The target was a putative transcriptional regulator from Saccharomonospora, possibly a single domain of the full protein.

Target sequence: METSQLLKGVLDLAVLAVLRHDDGYGYDVVRRLRQAGLDDVGDASVYGTLRRLYKAGLLTTYVVASEEGPHRKYYGLNELGRERLAGSVKTWRGFAATMERLLGENS

The starting binder was a helical miniprotein of 90 residues: DDEKQEIIEEIIQLIQAYFNFKAELEDDDEDEEEVEEAVEELLSDLAWDFRELLRRLEEAGDSELARQVRRFIRQAFGDEDYFLDLFDSQ

Co-folded model of the target and the binder:
Amino acid sequence: METSQLLKGVLDLAVLAVLRHDDGYGYDVVRRLRQAGLDDVGDASVYGTLRRLYKAGLLTTYVVASEEGPHRKYYGLNELGRERLAGSVKTWRGFAATMERLLGENS
Amino acid sequence: DDEKQEIIEEIIQLIQAYFNFKAELEDDDEDEEEVEEAVEELLSDLAWDFRELLRRLEEAGDSELARQVRRFIRQAFGDEDYFLDLFDSQ
Repeated sequence: METSQLLKGVLDLAVLAVLRHDDGYGYDVVRRLRQAGLDDVGDASVYGTLRRLYKAGLLTTYVVASEEGPHRKYYGLNELGRERLAGSVKTWRGFAATMERLLGENS
Repeated sequence: DDEKQEIIEEIIQLIQAYFNFKAELEDDDEDEEEVEEAVEELLSDLAWDFRELLRRLEEAGDSELARQVRRFIRQAFGDEDYFLDLFDSQ
């Protein structure tokens, strides 16, 4: 099983977790995931995840622009996004505890 | 000199991020409009960083190196419109 296949199941959670602390634009989210140690995540997957979460009604967006320069689209969690994150954290912790127990019993 | 080297390394990382991003989308892109929107969003995000890095390079006192870096970026991105302002603002 490739690491990328494992990450498909948790990428939504990771992106929501990053946005819990501060809003971020797409590449900012990429950087924060790398700083947390998720180096195998492709940048396009992060941008796609942000779009999917936005379409699902879990994120807000706004644009920050300079007068004559480029602009950035920021993403933030709305109330549903925060509720989804909280539920997903509980599910993840239960799953991780079960997996740790199973993996420790085999050695 | 170490500061200049750090700036150049960051610029190279951003250029690599752009090409890796396009390569990822070429493997999975079935919707040209969504691909174009994703690339445009990335370029807007990166253009802020390129502008700041070039400003720092010029403040470090090497306008010639800044020109060389601008030329390299133009060659690496080709005809992408988002970066034409960076190349022409000199």

The site on the target combined a helical surface, bearing Tyr27, Asp43, Ala44 and Tyr47, with a loop around Pro70 and the strand that followed it. Arg31, Arg51, Lys55 and Arg72 supplied positive charge. The binder initially met this site with its first two helices.

All structures and binding outcomes described here were predicted by computation, and none was measured. Each design was made from the best one so far, called the template, and compared with it.

## Design 1

The combination of Phe21Arg, Asp45Lys and Asp49Val seemed to hurt predicted binding severely. In the template, binder Phe21 lay against target Asp43, Ala44 and Tyr47, binder Asp45 hydrogen-bonded to target Tyr47 and the Tyr27 backbone, and binder Asp49 paired with target Arg31 and Arg72. The variant could not be placed reliably on the target. Adding positive charge near a basic site may have contributed, but no single substitution could be blamed.

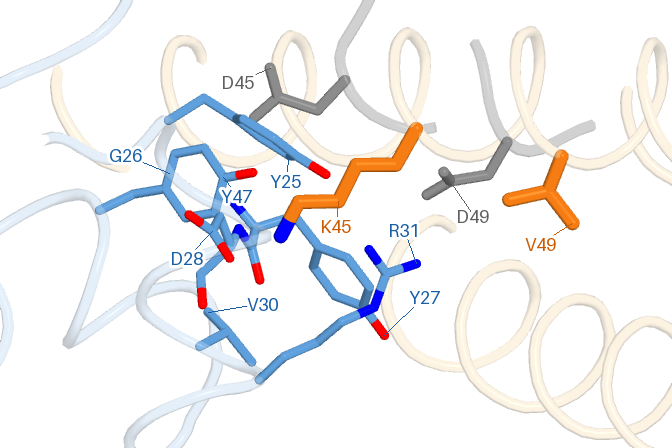
Asp45Lys and Asp49Val overlaid on the template's pose near target Tyr25, Tyr27, Arg31 and Tyr47, with old side chains gray, new ones orange and target residues blue. Only one of the repeated predictions is pictured each time, with dashes for its possible hydrogen bonds; the discussion ignores those that don't recur across predictions.

## Design 2

Against the template, the variant with Glu24Arg and Glu37Asp lost heavily on predicted affinity. Binder Glu24 had hydrogen-bonded to the backbone of target Asp43 and Ala44, and the backbone of binder Glu37 to target Arg51. No trustworthy complex emerged afterward. A carboxylate suits the exposed amides at the start of a helix and arginine does not, which offered one possible explanation.

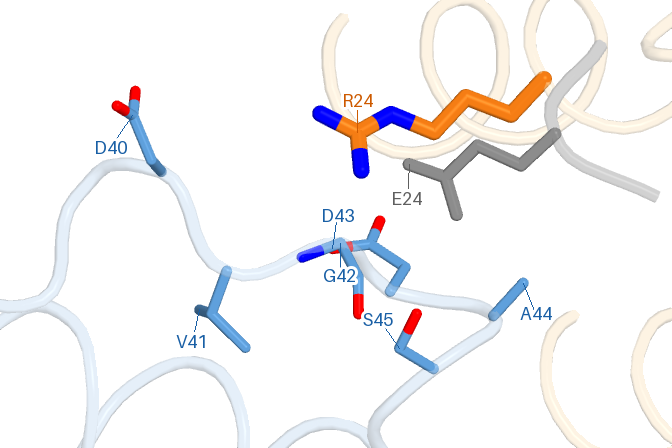
Glu24Arg beside target Gly42, Asp43, Ala44 and Ser45.

## Design 3

The outcome of Ala38Arg, Leu46Tyr and Ala47Gly was a large loss of predicted binding. These binder positions had respectively grazed target Arg51, rested on Tyr27 and touched Pro70. The new binding arrangement was too uncertain to read. Charge repulsion, crowding and a helix loosened by glycine were all plausible causes.

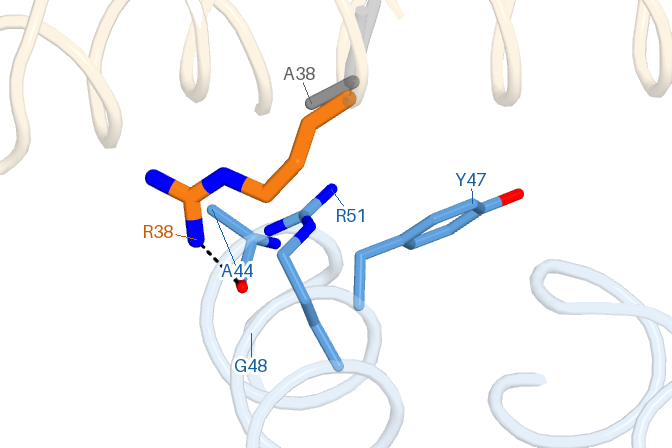
Ala38Arg near target Ala44, Tyr47, Gly48 and Arg51.

## Design 4

With Arg51Trp and Leu86Ile applied to the binder, binding was predicted to be enhanced. Binder Arg51 had only brushed the target loop, whereas tryptophan lay against its Glu68, Gly69 and Pro70. Binder Ile86, in the fourth helix, also reached target Pro70, where leucine had made no lasting contact, and binder Asp49 gained a hydrogen bond to target Tyr25. Glycine and proline offer good surfaces for an aromatic ring, so fuller coverage of the loop probably helped. Both substitutions entered the template, their separate contributions unknown.

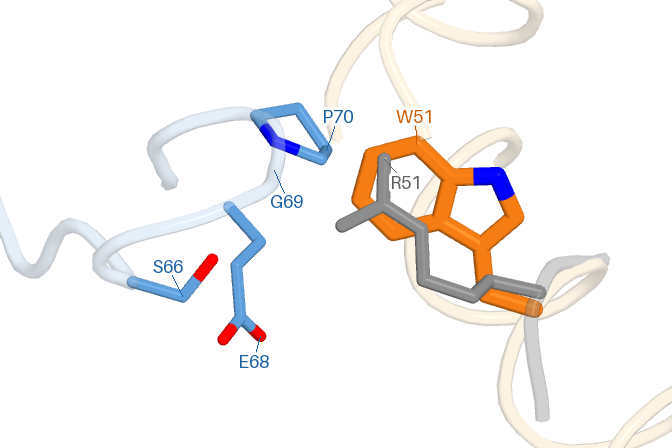
Binder Arg51Trp beside target Ser66, Glu68, Gly69 and Pro70.

## Design 5

The Leu42Phe substitution seemed to hurt predicted binding. Leucine had touched target Tyr47, and the larger ring reached Tyr27 and Asp43 as well. Elsewhere, binder Ser44 gained a hydrogen bond to the target His71 backbone, while binder Asp49 lost its bond to target Tyr25. Broader contact did not pay in this setting, for reasons the contacts left unclear, and the template kept leucine.

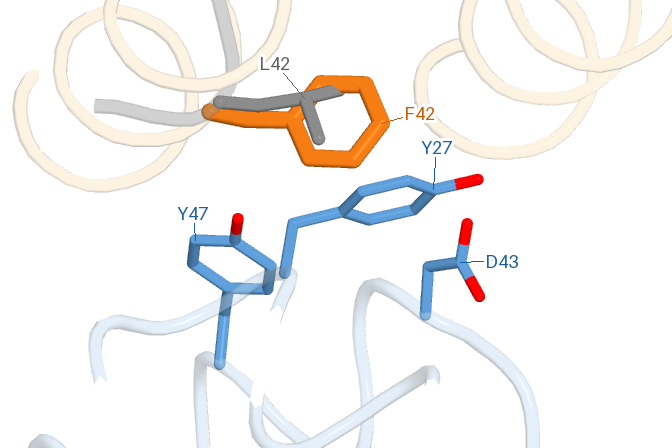
Leu42Phe among target Tyr27, Asp43 and Tyr47.

## Design 6

Against the template, the variant with Asp49Leu and Glu52Arg lost badly on modelled affinity. Binder position 49 exchanged its bond to target Tyr25 and its salt bridges with Arg31 and Arg72 for nonpolar contact with Tyr27. Binder Asp45 and Leu46 ceased to press on that tyrosine, and binder Trp48 left target His71, although new contacts formed with target Arg51 and Glu68. Binder position 52 stayed clear of the target throughout. Either substitution, or their joint shift toward positive charge, could have been responsible.

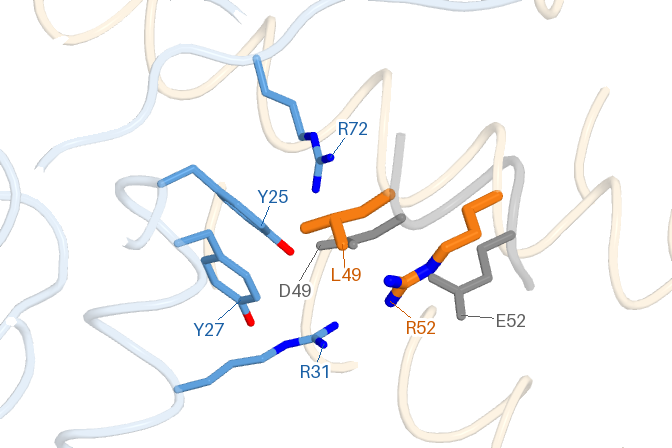
Asp49Leu and Glu52Arg with target Tyr25, Tyr27, Arg31 and Arg72.

## Design 7

The outcome of Glu24Gln was a loss of predicted binding. Glutamine preserved the contacts with target Gly42 and Ala44 and the hydrogen bonds to the Asp43 and Ala44 backbone, so the contacts did not explain the loss. In this template, a negative charge may have suited the start of the target helix better than a neutral amide.

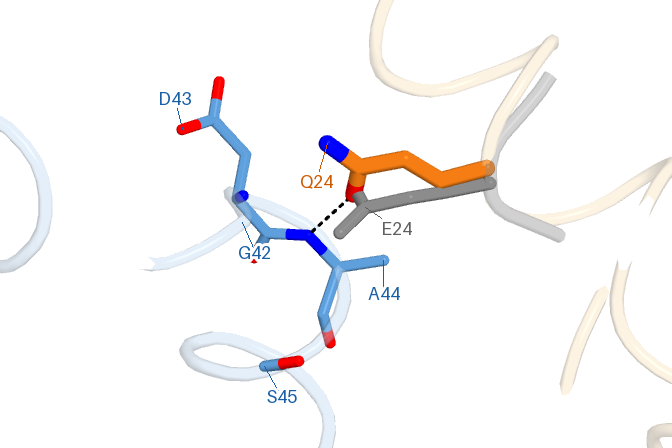
Glu24Gln beside target Gly42, Asp43, Ala44 and Ser45.

## Design 8

With Gln13Glu and Glu24Gln applied together, computed binding was reduced. Binder position 13 had no persistent partner on the target in either form, and binder Gln24 again reproduced the contacts of glutamate. Restoring the net charge elsewhere on the first helix thus did not rescue the design.

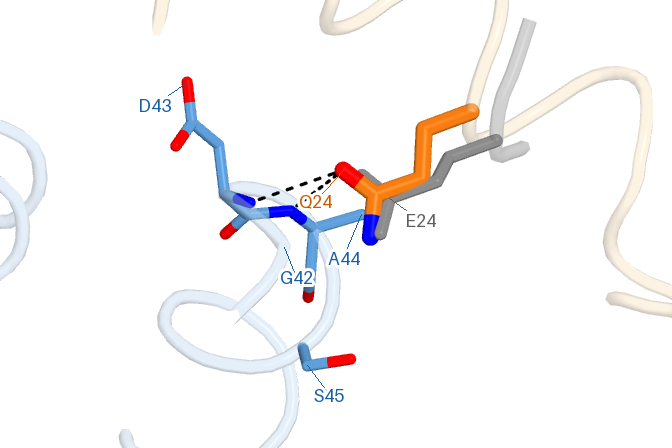
Glu24Gln in the double variant, near target Gly42, Asp43, Ala44 and Ser45.

## Design 9

The Gln13Glu substitution alone seemed to hurt predicted binding. Neither side chain engaged the target. Binder Asp45 gained a hydrogen bond to the target Gly26 backbone and binder Asp49 lost its bond to target Tyr25, an indirect exchange that gave no clear explanation.

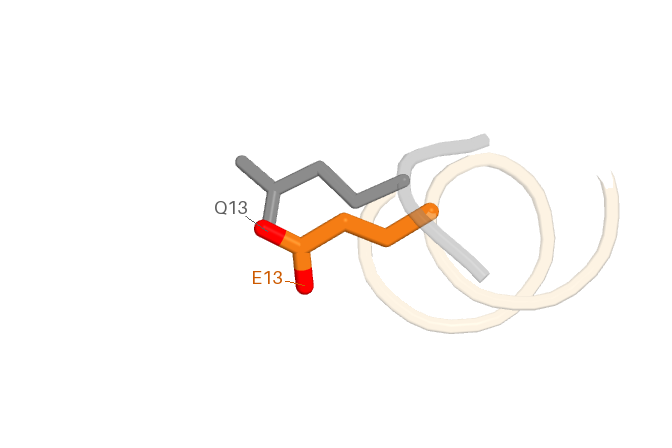
Gln13Glu, with no target residue near enough to be drawn.

## Design 10

Against the template, the variant with Glu10Asp and Glu52Arg lost on predicted affinity. Binder Glu10 had formed a salt bridge with target Arg31, which aspartate, one methylene shorter, apparently could not reach. Among other shifts, binder Leu14 left target Tyr27 and binder Trp48 left target His71. Binder Arg52 again found no steady partner, but it had now appeared in two weaker designs and could not be assumed harmless.

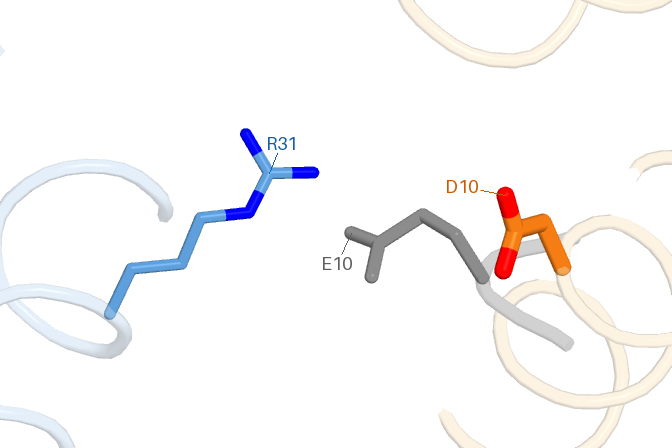
Glu10Asp and target Arg31.

## Design 11

The outcome of Gln13Glu, Asp27Ala and Trp48Tyr was a loss of modelled binding. Binder Trp48 had spanned target Val64, Ser66, Pro70, His71 and Arg72, whereas tyrosine retained only Pro70 and Arg72. Binder positions 13 and 27 lay outside the interface. The smaller ring might have mattered here, but Gln13Glu alone had already been unfavorable in this template.

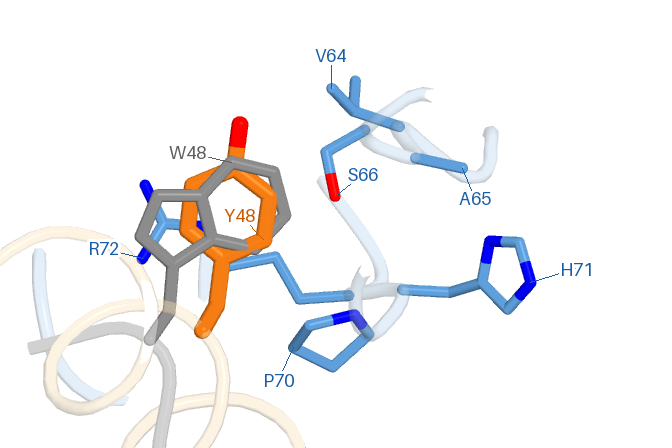
Trp48Tyr near target Val64, Ser66, Pro70, His71 and Arg72.

## Design 12

With Glu41Ala applied, binding was expected to be reduced. Binder Glu41 had extended along target Tyr47, Lys73 and Tyr75 and hydrogen-bonded to the last, while alanine touched only Tyr47. The salt bridge from binder Glu34 to target Lys55 also disappeared. New bonds from binder Ser44 and Asp45 to the target backbone apparently could not replace the reach and polar tip of glutamate.

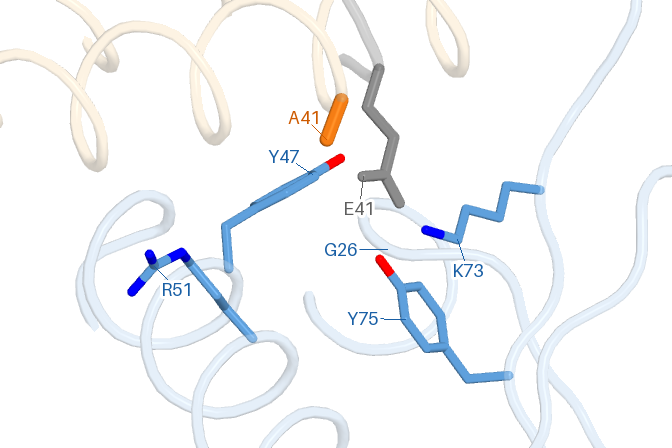
Glu41Ala near target Tyr47, Lys73 and Tyr75.

## Design 13

The combination of Gln13Glu, Ala38Leu and Leu42Phe seemed to help predicted binding. Binder Ala38 had scarcely reached the target, but leucine settled against its Tyr47 and Gly48, where the absence of a glycine side chain leaves room. One helical turn away, binder Phe42 touched target Tyr27 as well as Tyr47. Binder Glu13 remained off the interface, binder Asp45 and Leu46 lost their packing against target Tyr27, and binder Asp49 its bond to target Tyr25.

Because Gln13Glu and Leu42Phe had each been unfavorable alone, Ala38Leu probably made the difference, either directly or in cooperation with them. It was never tested by itself. All three substitutions were carried into the new template.

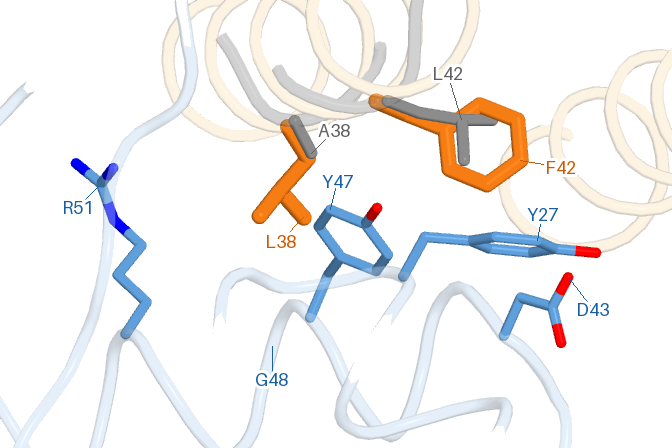
Leu42Phe and Ala38Leu with target Tyr27, Asp43, Tyr47, Gly48 and Arg51.

## Design 14

Against the template, the Asp49Leu variant won on predicted affinity. Leucine gave up the salt bridges with target Arg31 and Arg72 and lay against target Tyr27. Binder Phe42 added contact with target Asp43, binder Trp48 traded target Val64 and His71 for Tyr25, and binder Glu41 left target Lys73. Exposed salt bridges compete with water, so covering an aromatic ring may have been worth more.

This design became the template. The same substitution had been part of a large loss in Design 6, which suggested that the accompanying Glu52Arg or the earlier sequence context had mattered there.

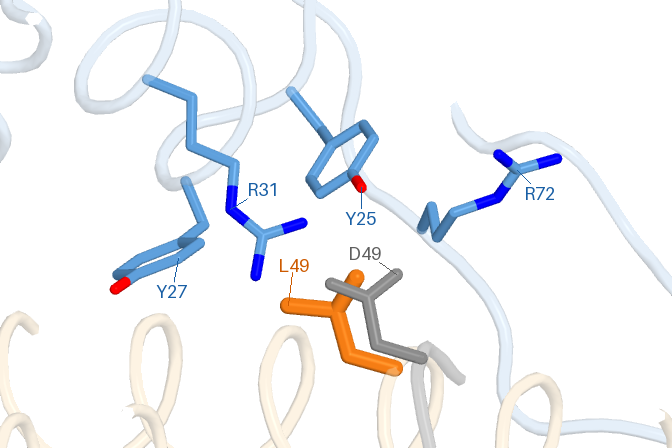
Asp49Leu among target Tyr25, Tyr27, Arg31 and Arg72.

## Design 15

The outcome of Glu24Gln and Gln90Asn was no real change in predicted binding. Binder Gln24 kept hydrogen bonds to the target Ala44 backbone and Ser45 side chain but lost those to the Asp43 and Ser45 backbone. Binder Asn90 touched target Gly69 and Pro70, as glutamine had. The charge at binder position 24 may have mattered less by now, unless the second substitution offset its loss. Neither was retained.

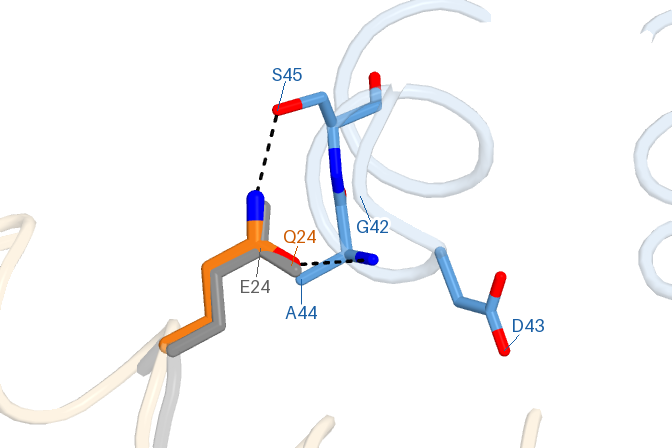
Glu24Gln near target Gly42, Asp43, Ala44 and Ser45.

## Design 16

With Trp48Tyr and Ser63Gly applied, predicted binding was maintained. Tyrosine covered the same target residues as tryptophan, Tyr25, Pro70 and Arg72, and added a hydrogen bond to Arg72. Binder position 63, in the third helix, lay away from the interface. Tryptophan had a narrower footprint here than before Design 11, perhaps making it easier to replace. The template stayed unchanged.

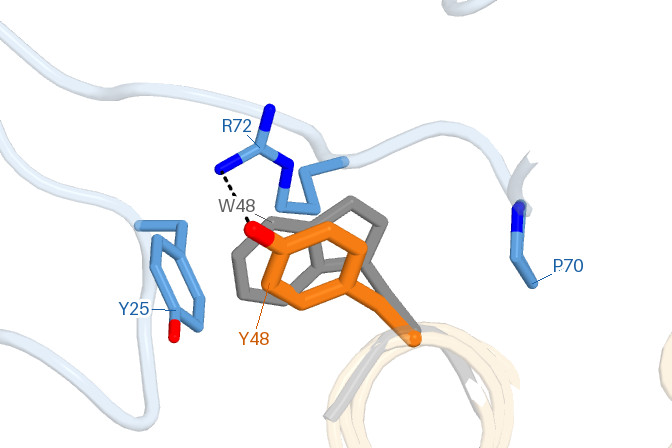
Trp48Tyr beside target Tyr25, Pro70 and Arg72.

## The resulting binder

The best overall was Design 14, which carried Gln13Glu, Ala38Leu, Leu42Phe, Asp49Leu, Arg51Trp and Leu86Ile. It was predicted to bind far better than the starting design, with a confidently modelled interface.

Final sequence: DDEKQEIIEEIIELIQAYFNFKAELEDDDEDEEEVEELVEEFLSDLAWLFWELLRRLEEAGDSELARQVRRFIRQAFGDEDYFLDIFDSQ

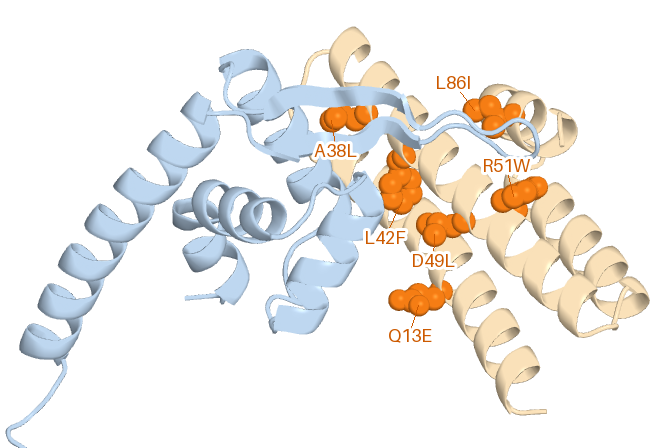
The final complex, with the target pale blue, the binder pale orange and side chains that differ from the start shown as orange spheres.

The predictions favored nonpolar coverage of two regions. On the target's helical surface around Tyr27 and Tyr47, this came from binder Leu14, Phe21, Leu38, Phe42 and Leu49, with Phe42 succeeding only in designs that also had Leu38 and Glu13. Around target Pro70, it came from binder Trp51 together with Ile86, and from an aromatic residue at position 48, either tryptophan or, in the final setting, tyrosine.

The favored designs also kept acidic side chains at the binder's polar contacts: Glu10 for target Arg31, Glu24 for the helix beginning at target Asp43, Glu41 for target Tyr75, and Asp45 for target Tyr47 and the backbone near Tyr27. The predictions argued against trimming binder Glu41 and, less directly, Glu10. They also disfavored every design that introduced a positive residue at binder position 21, 24, 38, 45 or 52, although each of those substitutions was tested only alongside others.